# Fitting a nanobody to a DUF982 protein

How can a binder cover exposed nonpolar side chains when charged ones lie right beside them? This mostly helical site, on a DUF982 domain-containing protein from an unclassified Phyllobacterium, mixes leucines, alanines and glycines with glutamates. Our binder is a nanobody, numbered sequentially along its chain. Every structure and effect here is predicted, and none rests on measurement.

Target: NVPIPRSGCMTNLNFQHVIVKNSGQMLNIASVEEASAFLAEGWPSQDGPRFRAASTACLGGLGGSVSINDVRNAFIDAAKEAGIYVSEKTGSNR

Starting nanobody: EVQLVESGGGLVQPGGSLRLSCAASGRSLDNFVLGWFRQAPGKGRELVASILWRGGLTYYPDSVEGRFTISRDNAKRMVYLQMNSLRAEDTAVYYCAALDLDGDRGTYQYWGQGTQVTVSS

Here is the predicted structure of the unmutated complex.
């Protein structure tokens, strides 16, 4: 682990899988941090009200202020807005 | 590595204003989230503002929205927290923190030393 005084892994920010398209491939998003990274780095058009809502929810989720379910729902809405939504699955296997 | 150094804390009267600064040094912040957290005595740390370094998108919890503003200066590698309309309940140690979105950790990894803000009549 890292030089942080307490050991930690962000497994508690996991959520049920959401499948999206990424440059012609399927990408499985299963946590707040994965959603945050994809919105910031891989999103096809960083534009639109649902994109902004998901991005804001992720910032809140990373800091513990927004629930994981709210982040996931906002992310799904943004993926549908952007035309990259594929499906959502049960389970947290990753 | 990223190092964070806060400044600007102090004593202020209710209704007053204070501006905190956080100097970031080390590697590129392009894929980082920067945040301000606070911790009052006997309480856990809570997020009060965050900003996505690229693009500058911000988040505020309801307790401070409209009163606090986070901002950053890319060239100077600075993060600021402007605190207006301060209340006694804002009294806390304020920490600058950073999270690398490209890292394997889903938590803020880098923390400053903290700066005390006291709102007292």
């Amino acid at each position: 682990n890292v030089p942080i005084p307490r050991s930690g892994c962000m497994t508690n920010l996991n959520f049920q899988h959401v499948i999206v398209k990424n440059s012609g491939q399927m990408l499985n998003i299963a946590s707040v941090e994965e959603a945050s990274a994809f919105l910031a780095e891989g999103w096809p058009s960083q534009d639109g009200p649902r994109f902004r809502a998901a991005s804001t929810a992720c910032l809140g989720g990373l800091g513990g202020s927004v629930s994981i379910n709210d982040v996931r729902n906002a992310f799904i809405d943004a993926a549908k807005e952007a035309g990259i939504y594929v499906s959502e699955k049960t389970g947290s296997n990753r | 590595e990223v190092q964070l150094v806060e400044s600007g804390g102090g004593l202020v009267q209710p209704g007053g204003s204070l501006r905190l600064s956080c100097a970031a040094s080390g590697r590129s912040l392009d894929n980082f989230v920067l945040g301000w957290f606070r911790q009052a005595p006997g309480k856990g740390r809570e997020l009060v503002a965050s900003i996505l370094w690229r693009g500058g998108l911000t988040y505020y919890p309801d307790s401070v929205e409209g009163r606090f503003t986070i901002s950053r200066d890319n060239a100077k590698r600075m993060v600021y927290l402007q605190m207006n309309s301060l209340r006694a309940e804002d009294t806390a140690v304020y920490y600058c923190a950073a999270l690398d979105l490209d890292g394997d950790r889903g938590t803020y990894q880098y923390w400053g030393q903290g700066t005390q803000v006291t709102v007292s009549s």

Initially, the binder's V33, L57 and Y59 rest on target L59, while its L99 covers target L62 and its framework meets target G63. Each step mutates the incumbent, the best design so far.

## Step 1: N31S+D102R

N31S+D102R versus the incumbent: stronger predicted binding. In CDR3, D102 sits near target E41, acid against acid, whereas arginine merely brushes that glutamate. CDR1 position 31 grazes E41 before and after. Relief of repulsion is a likely explanation, although the mutations are not separated here. Both are kept.

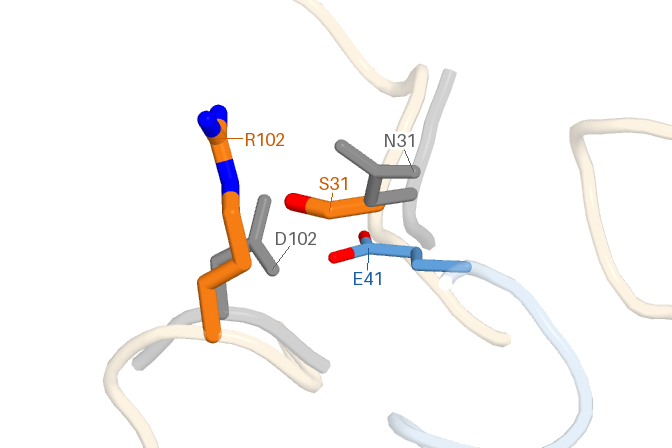
N31S+D102R near target E41, with old side chains gray, new ones orange and target residues blue. In every panel, a dashed line is a polar contact in that particular model; only those that persist from model to model count as bonds in the text.

## Step 2: S50L+L99V+G106H

Swapped into the incumbent, S50L+L99V+G106H sharply impairs predicted binding. In CDR2, L50 gains packing on target L59 and L62, but the shorter V99 loses L62. H106 gives up glycine's backbone hydrogen bond to target E33, and the binder shifts. Any of these changes could be responsible.

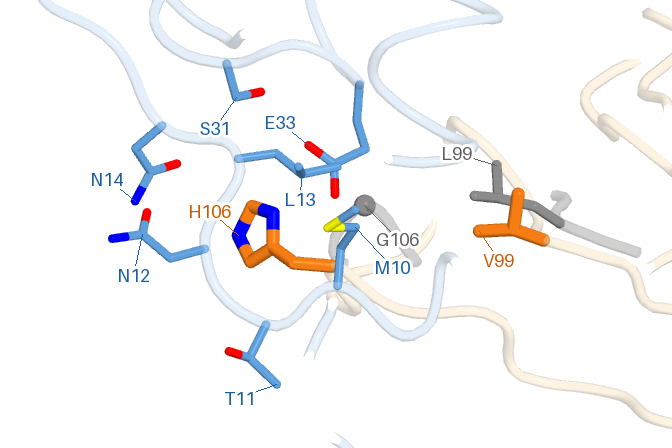
G106H and L99V, with target residues including T11, L13 and E33.

## Step 3: Y59L

Carrying Y59L, the binder is predicted to bind far worse than the incumbent. This CDR2 tyrosine spans target T56, L59, G60, S65 and V66; with leucine, no reliable binding arrangement emerges. A branched side chain probably cannot replace the broad, flat ring.

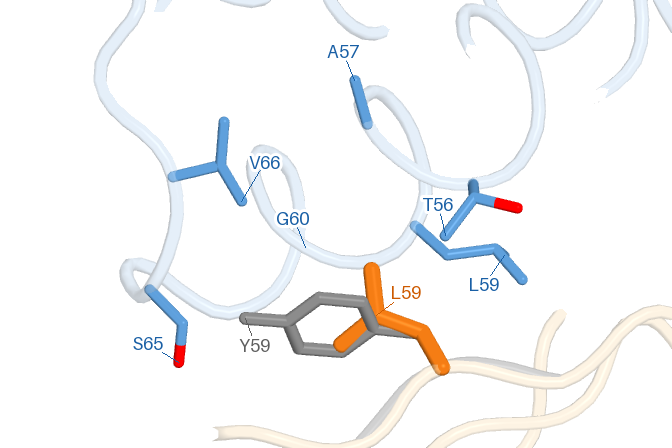
Y59L laid onto the earlier pose, with target T56, L59, G60, S65 and V66.

## Step 4: Y108E

The Y108E variant's computed affinity falls steeply. Y108, in CDR3, only skims target L62 and G63, yet the variant cannot be placed with confidence. So light a contact hardly explains the loss. Perhaps the ring supports its loop, or a carboxylate is costly beside this nonpolar patch.

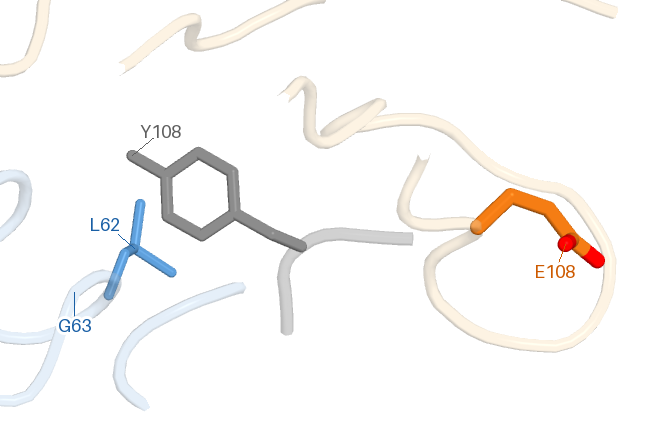
Y108E laid onto the earlier pose, beside target L62 and G63.

## Step 5: R102F

Following R102F, the target is expected to be bound about as well as by the incumbent. Phenylalanine lies against target A37 and E41, and binder Y59 gains a hydrogen bond to target S65, but binder L101 loses A37. Positive charge therefore seems dispensable here. Arginine stays.

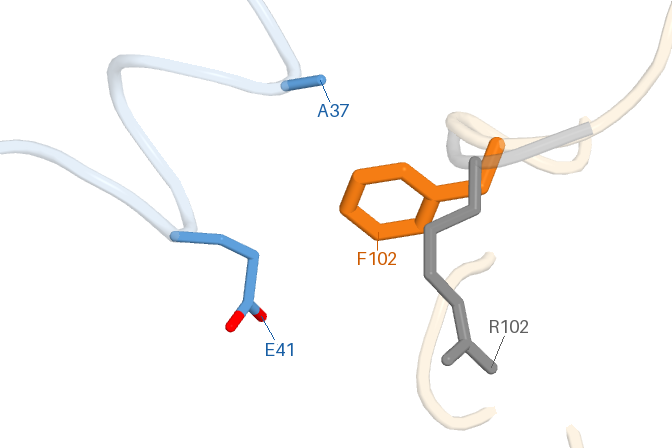
R102F with target A37 and E41.

## Step 6: R54S+Y59L+G103A

R54S+Y59L+G103A versus the incumbent: much weaker in the prediction. Beforehand, R54 in CDR2 grazes target A40 and E41, and G103 in CDR3 grazes target E33; afterwards, the model finds no dependable pose. Y59L does this alone, so we learn little about its companions.

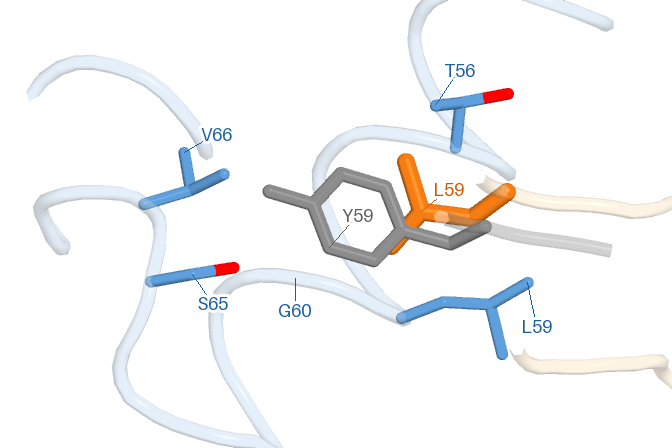
Y59L, one of this step's mutations, with target T56, L59, G60, S65 and V66.

## Step 7: R105K

Introducing R105K leaves predicted binding essentially unaltered. The CDR3 arginine lightly touches target G8 and E33, and lysine retains only the latter contact. Either positive side chain appears adequate at this peripheral position, and the incumbent stands.

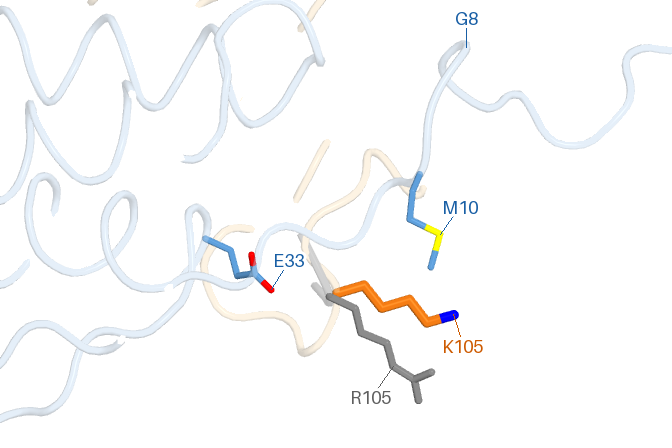
R105K with target G8, M10 and E33.

## Step 8: D100R

With D100R, the binder is predicted to bind better than the incumbent. The CDR3 aspartate just reaches target E33, while arginine makes no lasting contact. Nearby, binder R102 settles onto target A37. The benefit plausibly comes from reversing a negative charge near the glutamate, since no salt bridge appears. D100R is carried forward.

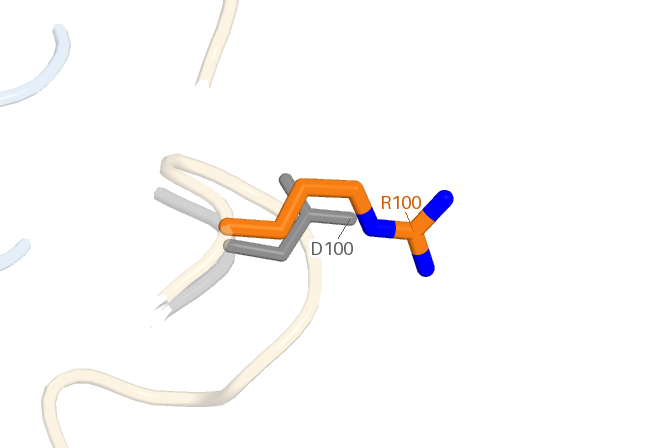
D100R, with no target residue near enough to be drawn.

## Step 9: S50A+L99F

The S50A+L99F variant's predicted affinity drops greatly. A50 contacts target L59 more fully than serine does, but F99 scarcely reaches target L62, which leucine covers. The binder repositions, bringing its Y110 onto target S7. Leucine may fit best at 99, although both substitutions tried there come with changes at 50.

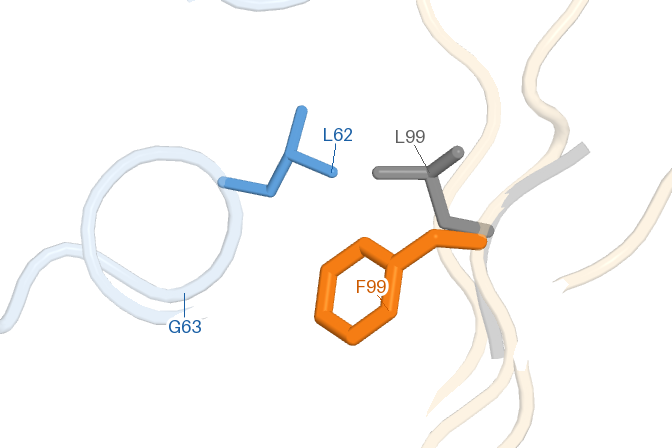
L99F with target L62 and G63, the old binder laid onto the new pose.

## Step 10: G55L+D104G+G106P

After G55L+D104G+G106P, the target is expected to be bound better than by the incumbent. In CDR2, L55 reaches target Q46 and F51, where glycine offers nothing. In CDR3, D104G removes an acid that has no steady contact, and P106 lightly touches target T11, L13, E33 and L62, perhaps stiffening the loop.

Elsewhere, binder S31 gains a hydrogen bond to target E41, and binder V33 and L52 gain packing on target L62 and A40, respectively. Binder L57 leaves target S55 and L59. The new nonpolar contact may help, but credit belongs to the group, and all three mutations are kept.

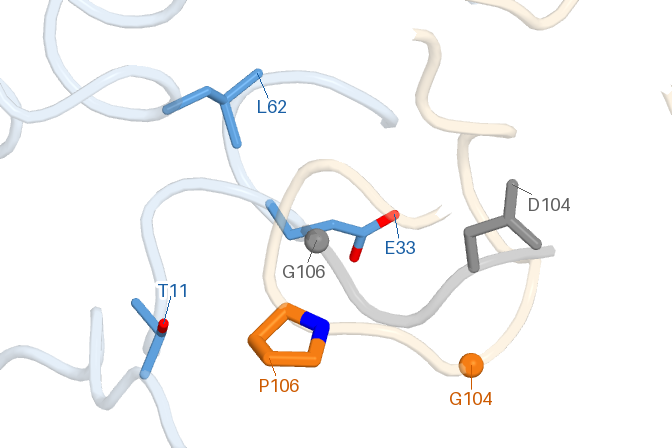
G106P and D104G, with target T11, E33 and L62.

## Step 11: I51R

I51R versus the incumbent: weaker modelled binding. Either side chain at this CDR2 position only grazes target L59. Binder L57 gains target F51, but binder V33 and L52 lose target L62 and L59, respectively. Isoleucine here usually points into the nanobody's core, so arginine may disturb its neighbors.

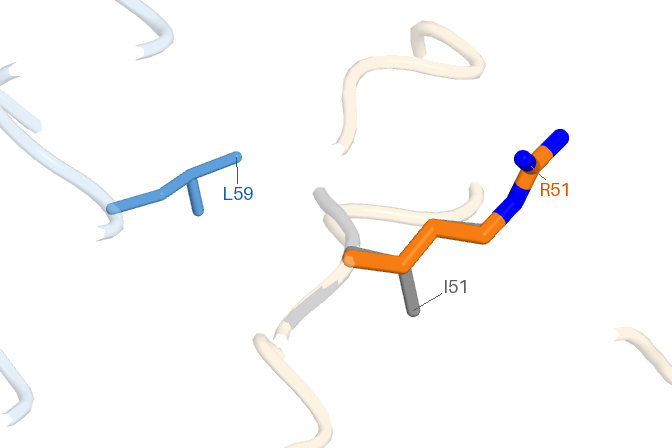
I51R beside target L59.

## Step 12: L55P

Placed in the incumbent, L55P impairs predicted binding. Proline loses the packing on target Q46 and F51. This suggests that leucine's reach contributes to the gain in step 10, though proline could also strain the CDR2 turn.

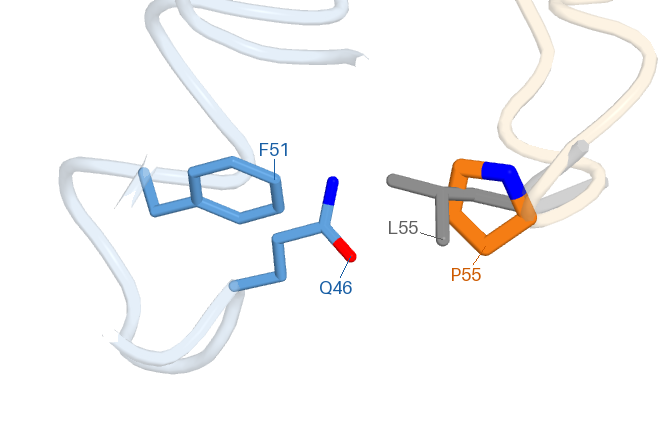
L55P with target Q46 and F51.

## Step 13: T58L+T107S

Bearing T58L+T107S, the binder is expected to bind worse than the incumbent. CDR2 position 58 skims target T56 and L59 either way. In CDR3, T107 hydrogen-bonds to the backbone of target L62, but serine does not, and binder V33 and Y108 also lose L62. Threonine's methyl group may orient its hydroxyl, but T58L could share the blame.

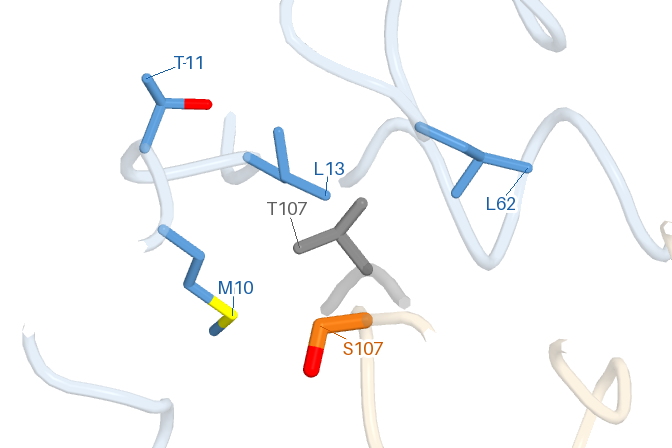
T107S with target M10, T11, L13 and L62.

## Step 14: R102D

The R102D variant's computed affinity decreases. By now, R102 lies on target A37 and hydrogen-bonds through its backbone to target E33. Aspartate loses both interactions and puts negative charge near E33, while binder contacts with target L62 and G63 also loosen. Since phenylalanine is tolerated in step 5, avoiding an acid probably matters more than supplying a base.

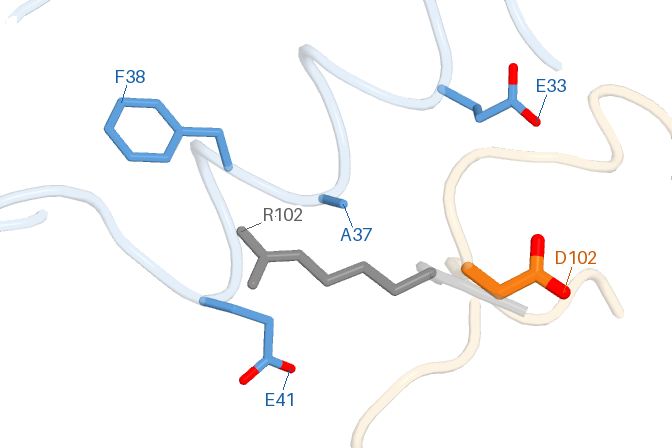
R102D with target E33, A37, F38 and E41.

## Step 15: Y59F

Following Y59F, the target should be bound about as well as by the incumbent, according to the prediction. Phenylalanine preserves the packing on target T56, L59, G60, S65 and V66. Set against Y59L, this implies that the ring matters and the hydroxyl is optional. Tyrosine remains.

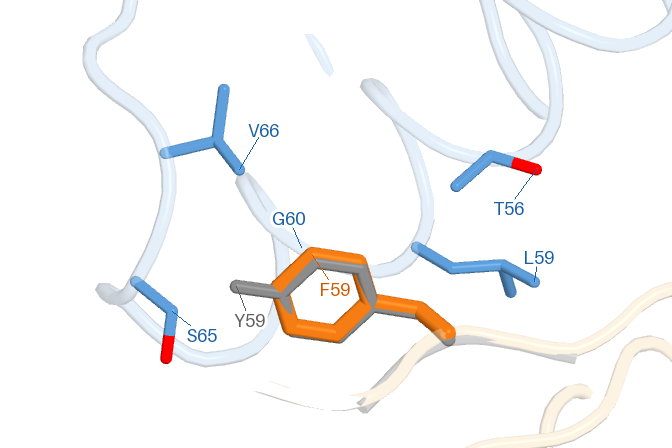
Y59F with target T56, L59, G60, S65 and V66.

## Step 16: Y59N+G103N+Y108W

Y59N+G103N+Y108W versus the incumbent: far weaker predicted binding. N59 keeps target T56 and L59 and hydrogen-bonds to S65, but no longer covers G60 or V66. N103 loses a faint contact with target E33. Y108, which now packs on target L62, gives way to a tryptophan bonded to that residue's backbone, and the binder moves. Losing the ring at 59 is a plausible cause, though it is not isolated.

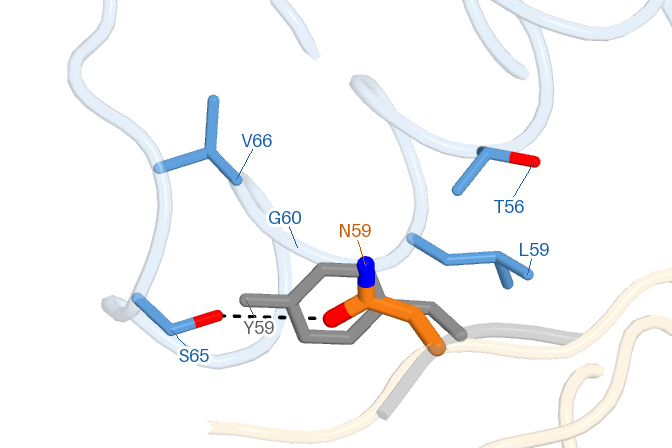
Y59N with target T56, L59, G60, S65 and V66.

## Step 17: S31A+Y108R

Swapped into the incumbent, S31A+Y108R severely impairs predicted binding. Alanine cannot make serine's hydrogen bond to target E41, and R108 abandons target L62. The pose changes, and binder R102 and T107 lose their hydrogen bonds. The result fits a preference for tyrosine at 108, but S31A may contribute.

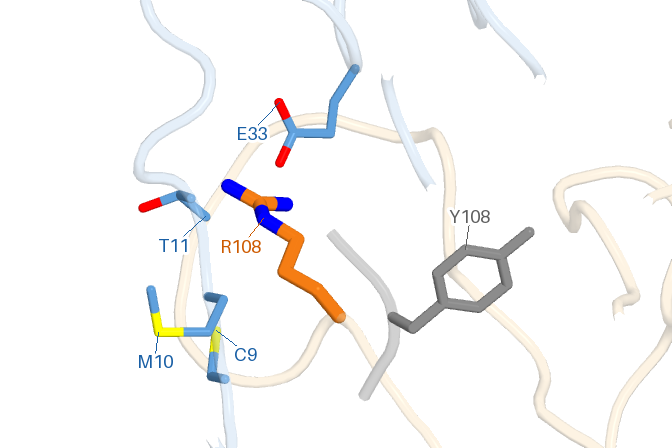
Y108R with target C9, M10, T11 and E33, the old binder laid onto the new pose.

## What this target wants

The best design comes from step 10 and carries N31S+G55L+D100R+D102R+D104G+G106P. It is predicted to bind far better than the start, with a confidently modelled interface.

Final nanobody: EVQLVESGGGLVQPGGSLRLSCAASGRSLDSFVLGWFRQAPGKGRELVASILWRLGLTYYPDSVEGRFTISRDNAKRMVYLQMNSLRAEDTAVYYCAALRLRGGRPTYQYWGQGTQVTVSS

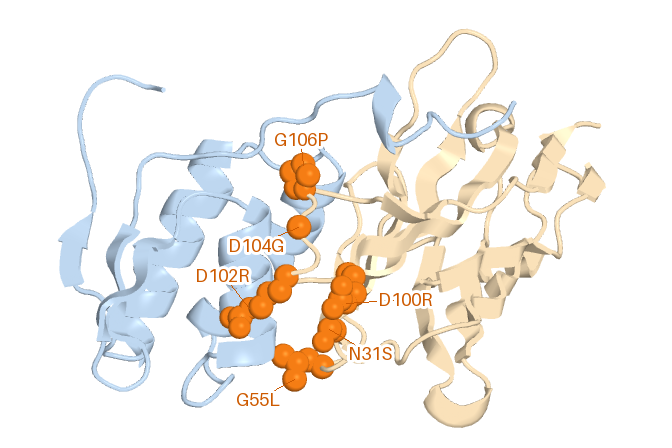
The final complex, with the target pale blue, the binder pale orange and side chains that differ from the start as orange spheres.

The predictions favor nonpolar coverage of the target's L59, L62 and G63, supplied by binder V33, F37, L47, L52, Y59, L99 and Y108. Binder position 59 calls for an aromatic ring, either tyrosine or phenylalanine. Tyrosine is the safest choice at 108 and, less certainly, leucine at 99. Binder L55 extends the coverage to target Q46 and F51, and binder L101 covers target S36 and A37.

Around this patch, the best model uses small hydroxyl side chains: binder S31 bonds to target E41, and binder T107 to the backbone of target L62. Near the target's glutamates, the predictions favor arginine over aspartate at binder positions 100 and 102, with phenylalanine also acceptable at 102. They argue against acids at 100, 102 and 108, arginine at 51, proline at 55 and removal of the ring at 59.